# Fitting a nanobody to a helix and its neighboring strands on dihydrofolate reductase

This site on bacterial dihydrofolate reductase poses a problem of mixed chemistry. A helix presents charged and nonpolar side chains together, with strands and loops alongside, so a binder must cover greasy surface without stranding charges away from water or a partner. All structures and binding outcomes here are computed, and none is measured.

Target: MLLPESDLPHASILVAMTRDRLIGTGTSLPWHLPEDLALFRRLTLGNTVIMGHNTFRSIGSPLAGRANIVLSRTITELEGVLVCHSFAESLGVARELGKPLFFIGGAEVYRQALPVVDTLHISWVKGTFRGDRYFPEIDFGGWQEREVCEFNGFRYVRYQQVTQHIS

Starting nanobody: QVKLQESGGGLVQPGESLTLSCAVSVRLRRIFGNGWYRQAPGKQREMVASIFSSGREYYLDSVKGRFTVSRDNTKNTVKLQMNSLKPEDTAIYYCNAILSSNGTLSIYWGQGTQVTVSS

The two are predicted to dock like this:
Amino acid sequence: MLLPESDLPHASILVAMTRDRLIGTGTSLPWHLPEDLALFRRLTLGNTVIMGHNTFRSIGSPLAGRANIVLSRTITELEGVLVCHSFAESLGVARELGKPLFFIGGAEVYRQALPVVDTLHISWVKGTFRGDRYFPEIDFGGWQEREVCEFNGFRYVRYQQVTQHIS
Amino acid sequence: QVKLQESGGGLVQPGESLTLSCAVSVRLRRIFGNGWYRQAPGKQREMVASIFSSGREYYLDSVKGRFTVSRDNTKNTVKLQMNSLKPEDTAIYYCNAILSSNGTLSIYWGQGTQVTVSS
């Protein structure tokens, strides 16, 4: 039995990706999905977001109404965000904030987040695109679909981990 | 505007102790968290210790058991007690303050104080 991370608030991954797990190219996305951006805002507003520096550069500015944490080994300060030097540091701050927590990319952040989240918010982007950034491989056998919504250009699915917490 | 002023740095021998202090221009009760960070020449800044309004403390593994962070609400200061100092602890030490309002973070930094442990 895997024990959850102690005292971490509800933690989720939020990602848009193709069937082949493509999430982007460098600091950009090869698609434009305004309904996915609206969904992203609705889910994260009032809450904590953790992202890598390349993801922050792609977004361009701090996400208003959210606690912004950026992981970077090399950057010390960015206006409007807390820069954490390690994944562990970021989890400590998120624990203290006590709000729902969303990991929003990129690939290295997702890799580190997978062992600690109980929820996946995946926007399955339709179509074929070129890029070089991919979401880590995941065995969906341990996850159950809880919500499915169809949008123009993508299918949103919320997954819950089936082996989570037994009291 | 939050102002932070570090003091207590200096030159010491290996094994000695120093206490760093950080004076904060607003009441500590308004502050969500305080941290001590350090940056050695040619190296990246790293978190050394932090303390939050909950009272929880977090430490870099290499300083656990040697360094202790604390807040004094009466004097409006944040302190870092540094014991058993080693040459690898040589760095500029910075304090910060994190305020949280409606989910938005505001971060303020001091100017830093030099700690040198002779080799």
């Amino acid at each position: 039995m895997l024990l959850p991370e102690s005292d971490l608030p509800h933690a989720s991954i939020l990602v848009a990706m193709t069937r082949d797990r493509l999430i982007g190219t460098g600091t950009s996305l090869p698609w434009h999905l305004p309904e996915d951006l609206a969904l992203f805002r609705r889910l994260t507003l009032g809450n904590t977001v953790i992202m890598g520096h390349n993801t922050f550069r792609s977004i361009g500015s701090p996400l208003a109404g959210r606690a912004n944490i950026v992981l970077s080994r090399t950057i010390t300060e960015l206006e409007g965000v807390l820069v954490c030097h390690s994944f562990a540091e970021s989890l400590g701050v998120a624990r203290e904030l006590g709000k729902p927590l969303f990991f929003i990319g990129g690939a290295e952040v997702y890799r580190q987040a997978l062992p600690v989240v109980d929820t996946l918010h995946i926007s399955w982007v339709k179509g074929t695109f070129r890029g070089d950034r991919y979401f880590p491989e995941i065995d969906f056998g341990g996850w159950q679909e809880r919500e499915v919504c169809e949008f123009n250009g993508f299918r949103y699915v919320r997954y819950q981990q089936v082996t989570q917490h037994i009291s | 505007q939050v102002k932070l002023q570090e003091s207590g740095g200096g030159l010491v021998q290996p094994g000695e102790s120093l206490t760093l202090s950080c004076a904060v221009s607003v009441r500590l009760r308004r502050i969500f968290g305080n941290g001590w960070y350090r940056q050695a020449p040619g190296k990246q800044r790293e978190m050394v210790a932090s303390i939050f309004s909950s009272g929880r403390e977090y430490y870099l593994d290499s300083v656990k058991g040697r360094f202790t962070v604390s807040r004094d609400n009466t004097k409006n200061t944040v302190k870092l007690q540094m014991n058993s100092l080693k040459p690898e602890d040589t760095a500029i030490y910075y304090c910060n303050a994190i305020l949280s309002s409606n989910g938005t973070l505001s971060i303020y930094w001091g100017q830093g104080t030099q700690v040198t442990v002779s080799s």

Numbering runs sequentially along each chain rather than by an antibody scheme. Each candidate is built on and compared with the parent, the best design so far.

## The charged residues of the helix

The first candidate puts serine in place of the binder's Arg29, glutamate in place of Tyr58 and arginine in place of Ile107. Arg29 has no stable contact, Tyr58 lies on target Gly92 and Glu96 and hydrogen-bonds to Arg95 and Glu96, and Ile107 rests on target Val81 and Leu82. The thing to know about this trio is that it strengthens the predicted interaction, so it becomes the parent.

Glu58 forms a salt bridge with target Arg95. Arg107 forms another with target Glu89, while touching Leu82 and hydrogen-bonding to the Val83 backbone. Ser29 stays out of contact. Complementary charges plausibly help, though no substitution can be credited individually.

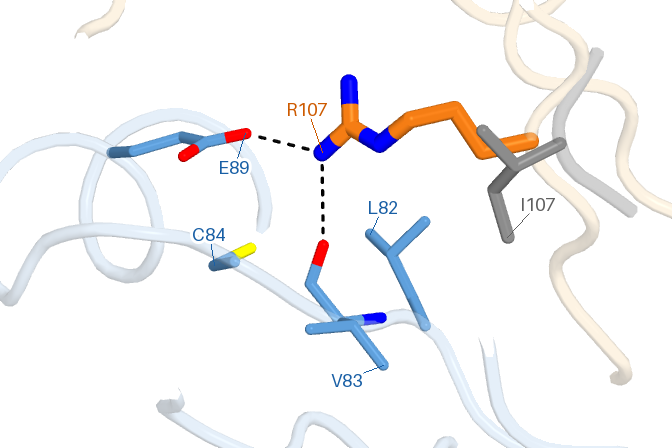
Arginine in place of Ile107 near target Leu82, Val83 and Glu89, with the old side chain gray, the new one orange and target residues blue. These views use one predicted model apiece and draw its polar contacts as dashes; the text goes by what most predictions agree on, which may be fewer bonds.

Next comes arginine in place of Ser54, a CDR2 residue that hydrogen-bonds to target Glu96 through both backbone and side chain. The predicted effect on binding: probable impairment. Arg54 keeps the backbone bond and reaches the backbones of target Arg95 and Glu96, but forms no salt bridge. A short hydroxyl may suit Glu96 better than a long, flexible cation.

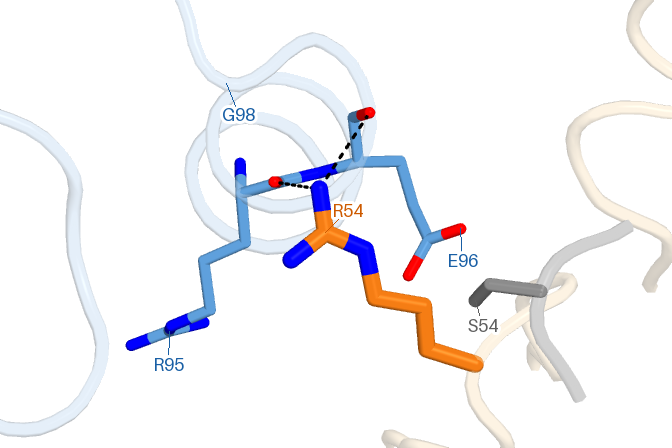
Arginine in place of Ser54 beside target Arg95 and Glu96.

Another candidate has asparagine in place of Ser54, lysine in place of Arg56 and aspartate in place of Glu58. In the parent, these positions respectively bond to target Glu96, lean on Arg95 and pair with its charge. If these substitutions are made, binding is predicted to be far poorer. Asn54 only grazes the target, Lys56 sits near the like charge of Arg95, and Asp58 meets target Ser86 and Ala88 instead. Aspartate may be too short for the salt bridge, but the three effects cannot be separated.

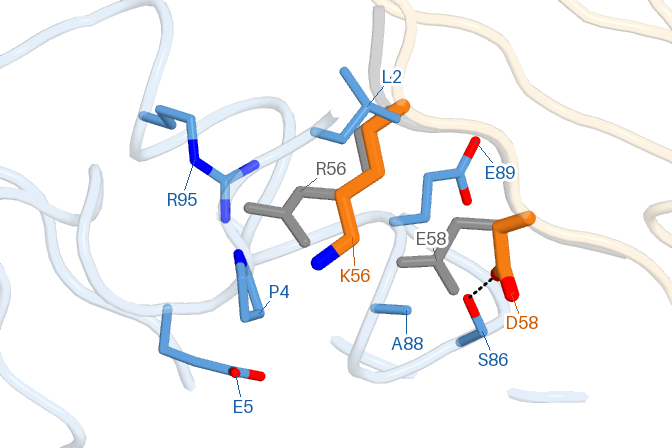
Lysine in place of Arg56 and aspartate in place of Glu58, with target Ser86, Ala88, Glu89 and Arg95.

## The nonpolar patch and its rim

The binder's Phe32 covers target Val93, Glu96 and Leu97, its Ile98 touches Leu82, and its Leu105 spans Leu82 and Leu97. Leucine in place of Phe32, valine in place of Ile98 and tyrosine in place of Leu105 together produce much looser predicted binding than the parent's. No reliable pose emerges, so there are no new contacts to interpret. Reshaping three nonpolar residues at once may spoil the fit.

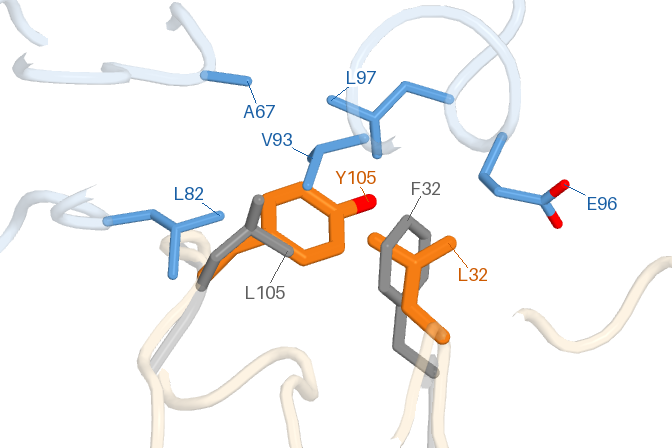
Tyrosine in place of Leu105 and leucine in place of Phe32, with target Leu82, Val93 and Leu97.

Serine in place of Leu105 changes only the CDR3 residue spanning target Leu82 and Leu97. Next to the parent, this variant is predicted to bind far worse. Ser105 still touches Leu82 but loses Leu97, suggesting that the position needs enough hydrocarbon to cover both leucines.

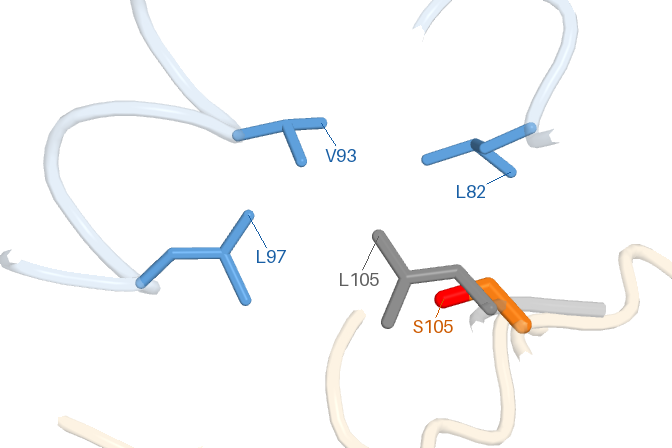
Serine in place of Leu105 near target Leu82, Val93 and Leu97.

Asparagine in place of Arg56 removes a binder side chain that lies against target Arg95. In the model, this variant looks like neither a better nor a worse binder, and the parent is kept. Asn56 merely brushes target Arg95 and Glu96. Perhaps the lost packing is offset by having one less positive charge beside Arg95.

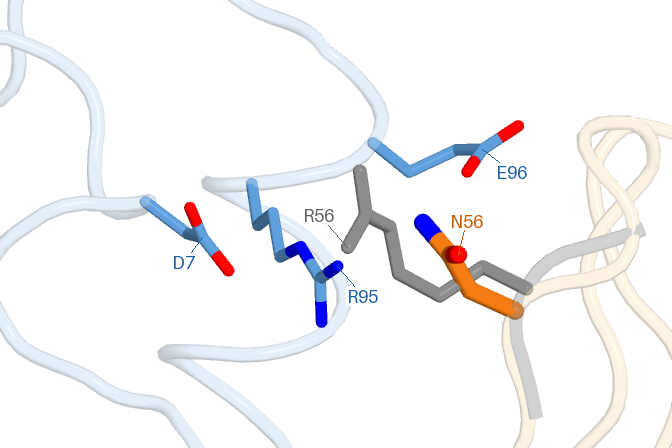
Asparagine in place of Arg56 near target Arg95 and Glu96.

The next candidate carries valine in place of Phe32, tyrosine in place of Ile98 and aspartate in place of Arg107. Phe32 covers the target helix around Val93, the other two touch Leu82, and Arg107 also engages Val83 and Glu89. The thing to know about this set is that it greatly weakens the predicted interaction. The model finds no dependable pose. An acid near target Glu89 could be repelled, although altered packing is an equally possible cause.

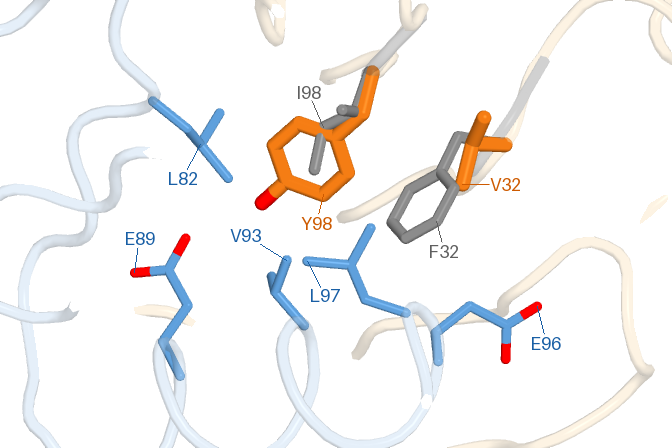
Valine in place of Phe32 and tyrosine in place of Ile98, overlaid on the parent's pose with target Leu82, Val93 and Leu97.

Leucine in place of Gly103 adds a side chain where CDR3 only skims target Arg66 and Ala67. The predicted effect on binding: probable improvement, making this the new parent. Leu103 nestles against target Gly46, Arg66 and Ala67, likely covering surface that glycine leaves open.

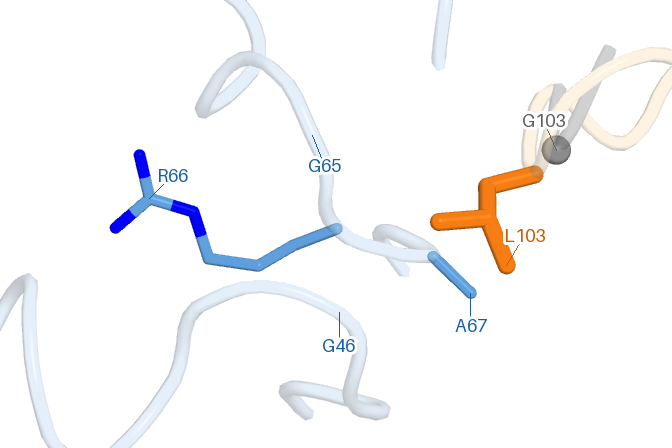
Leucine in place of Gly103 among target Gly46, Gly65, Arg66 and Ala67.

## The helix face and the adjoining loops

Asparagine in place of Phe32, leucine in place of Phe52 and arginine in place of Ser54 alter three binder residues that meet target Glu96. Both rings also touch target Val93, with Phe32 extending to Leu97 and Phe52 to Gly92. If these substitutions are made, binding is expected to be far poorer. Leu52 keeps the same partners, but Asn32 hardly reaches the target and Arg54 lacks serine's side-chain bond to Glu96. Lost nonpolar cover may compound the cost already seen for Arg54.

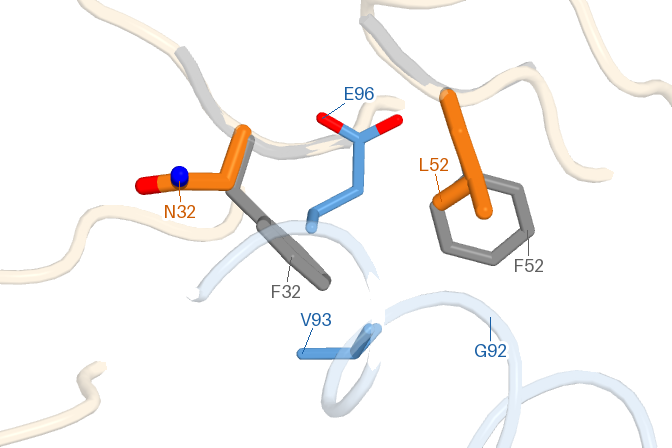
Leucine in place of Phe52 and asparagine in place of Phe32, with target Gly92, Val93 and Glu96.

Isoleucine in place of Phe52 changes only the ring lying over target Gly92, Val93 and Glu96. Compared with the parent, it produces much looser predicted binding. Ile52 retains Gly92 and Glu96 but loses Val93. Glycine leaves a flat spot on a helix, which a ring may cover better than a branched chain.

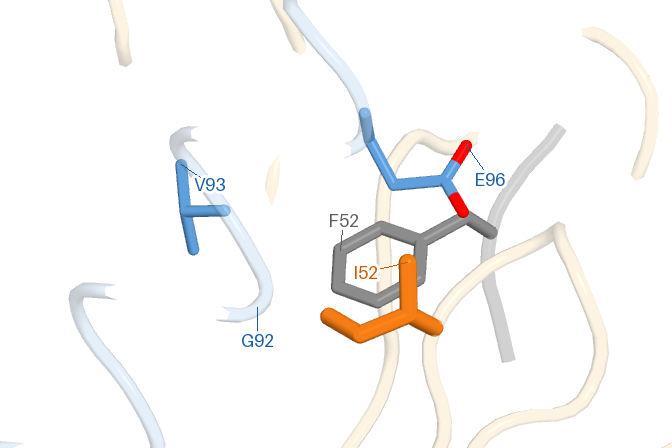
Isoleucine in place of Phe52 against target Gly92, Val93 and Glu96.

Next are alanine in place of Ser54, tyrosine in place of Arg56 and valine in place of Leu103. In this parent, Ser54 hydrogen-bonds to target Glu96, Arg56 touches Arg95 and pairs with Glu96, and Leu103 contacts Gly46, Arg66 and Ala67. Next to the parent, the variant is predicted to bind far worse. Ala54 keeps only the backbone bond, Tyr56 rests on Arg95 without a salt bridge, and Val103 trades target Gly46 for Gly65. Removing two polar links to Glu96 is a plausible part of the cost.

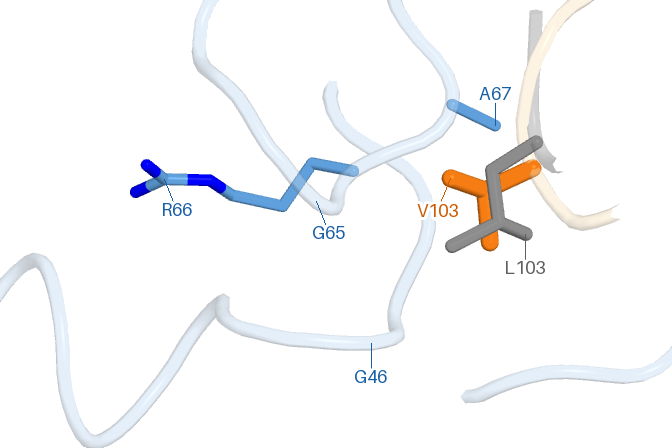
Valine in place of Leu103 with target Gly46, Gly65, Arg66 and Ala67.

Asparagine in place of Phe52, tryptophan in place of Leu103 and phenylalanine in place of Arg107 affect contacts with the target's helix face at Gly92, its loops at Gly46 and Arg66, and its Leu82, Val83 and Glu89, respectively. In the model, this variant looks like a much worse binder than the parent. No pose is trustworthy, so the lost ring, added bulk and missing charge all remain possible causes.

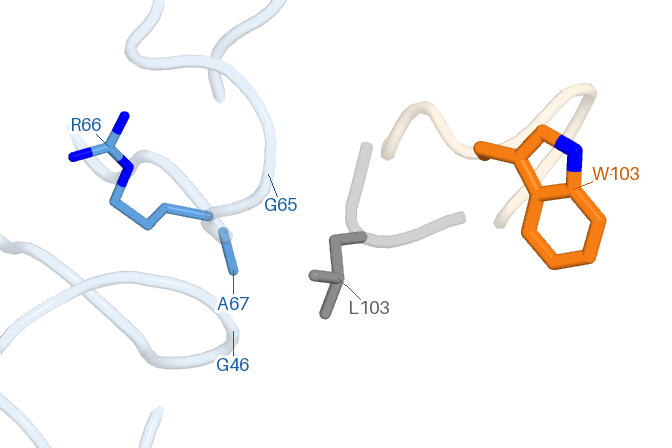
Tryptophan in place of Leu103, overlaid on the parent's pose with target Gly46, Arg66 and Ala67.

Another candidate has alanine in place of Gly33, lysine in place of Ser53 and glycine in place of Asn102. Of the old residues, only Ser53 makes a steady contact, a hydrogen bond to target Glu96. The thing to know about this combination is that it strengthens the predicted interaction, and it becomes the parent. Lys53 bonds to Glu96 through its own backbone, while Ala33 and Gly102 make no lasting contact. These contacts do not explain the gain, which might involve loop shape or added positive charge.

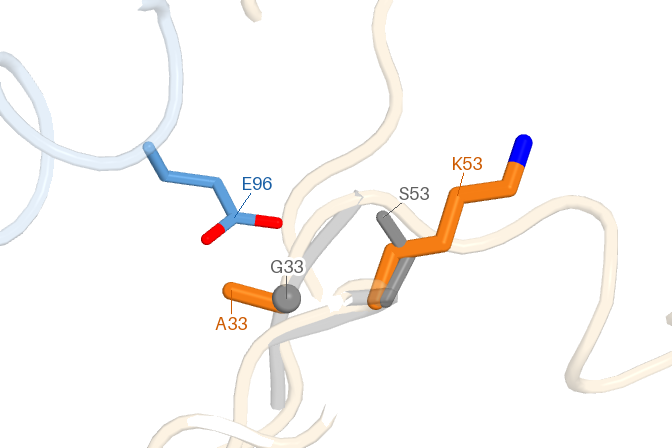
Lysine in place of Ser53 and alanine in place of Gly33, with target Glu96.

Tyrosine in place of Phe32, leucine in place of Phe52 and proline in place of Leu103 change both rings over target Val93 and Glu96, along with the contact at Gly46, Arg66 and Ala67. The predicted effect on binding: probable impairment. Tyr32 loses Val93, Leu52 keeps only Gly92, and Pro103 has no stable contact. The binder's Arg56 also loses its salt bridge to target Glu96, so the cost is probably shared.

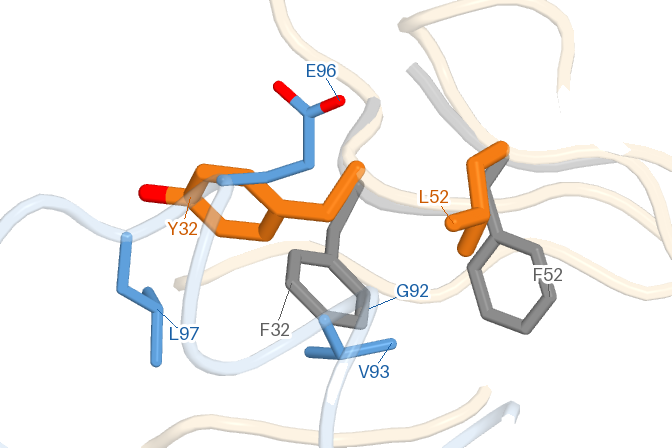
Leucine in place of Phe52 and tyrosine in place of Phe32, with target Gly92, Val93, Glu96 and Leu97.

Leucine in place of Phe32, alanine in place of Phe52 and isoleucine in place of Leu103 revisit the same helix and loop contacts. If these substitutions are made, binding is predicted to be poorer. Neither Leu32 nor Ala52 reaches target Val93, Ile103 trades Gly46 for Gly65, and the Arg56 salt bridge again disappears. Reduced helix coverage is a likely factor, though the contacts do not explain why this costs less than Ile52 alone does in an earlier parent.

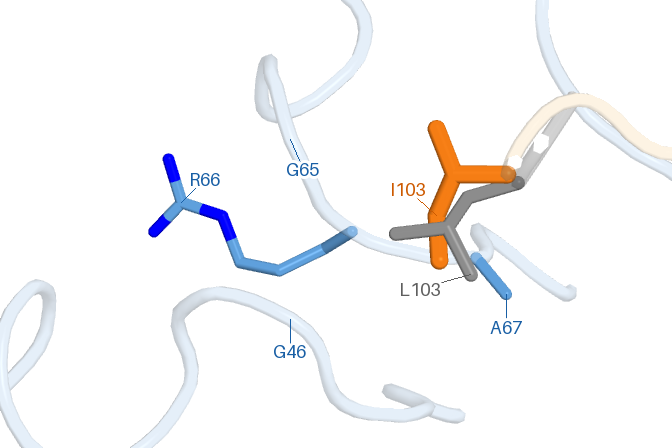
Isoleucine in place of Leu103 with target Gly46, Gly65, Arg66 and Ala67.

## The whole interface

The best design carries Ser29, Ala33, Lys53, Glu58, Gly102, Leu103 and Arg107. It is predicted to bind far better than the starting nanobody, with a confidently modelled interface.

Final nanobody: QVKLQESGGGLVQPGESLTLSCAVSVRLSRIFANGWYRQAPGKQREMVASIFKSGREEYLDSVKGRFTVSRDNTKNTVKLQMNSLKPEDTAIYYCNAILSSGLTLSRYWGQGTQVTVSS

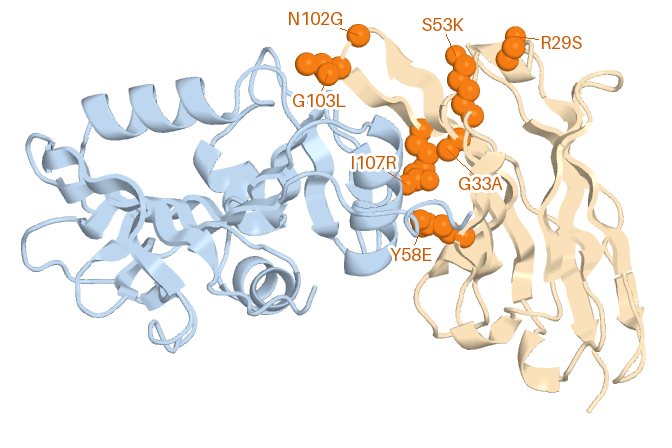
The final complex, with the target pale blue, the binder pale orange and side chains that differ from the start as orange spheres.

The predictions favor a nonpolar center: phenylalanines at binder positions 32 and 52 over the helix around target Val93, leucine at 105 spanning Leu82 and Leu97, and leucine at 103 against Gly46, Arg66 and Ala67. Single substitutions support the choices at 52, 103 and 105, whereas Phe32, and Ile98 on target Leu82, are changed only in combinations.

Around that center, they favor a small hydroxyl at binder position 54 for target Glu96, glutamate at 58 for Arg95 and arginine at 107 for Glu89, although the two charges are never tested alone. Position 56 tolerates asparagine in a parent where it has no salt bridge. The predictions argue against replacing either ring, putting a small polar residue at 105, or exchanging Ser54 for a long cation.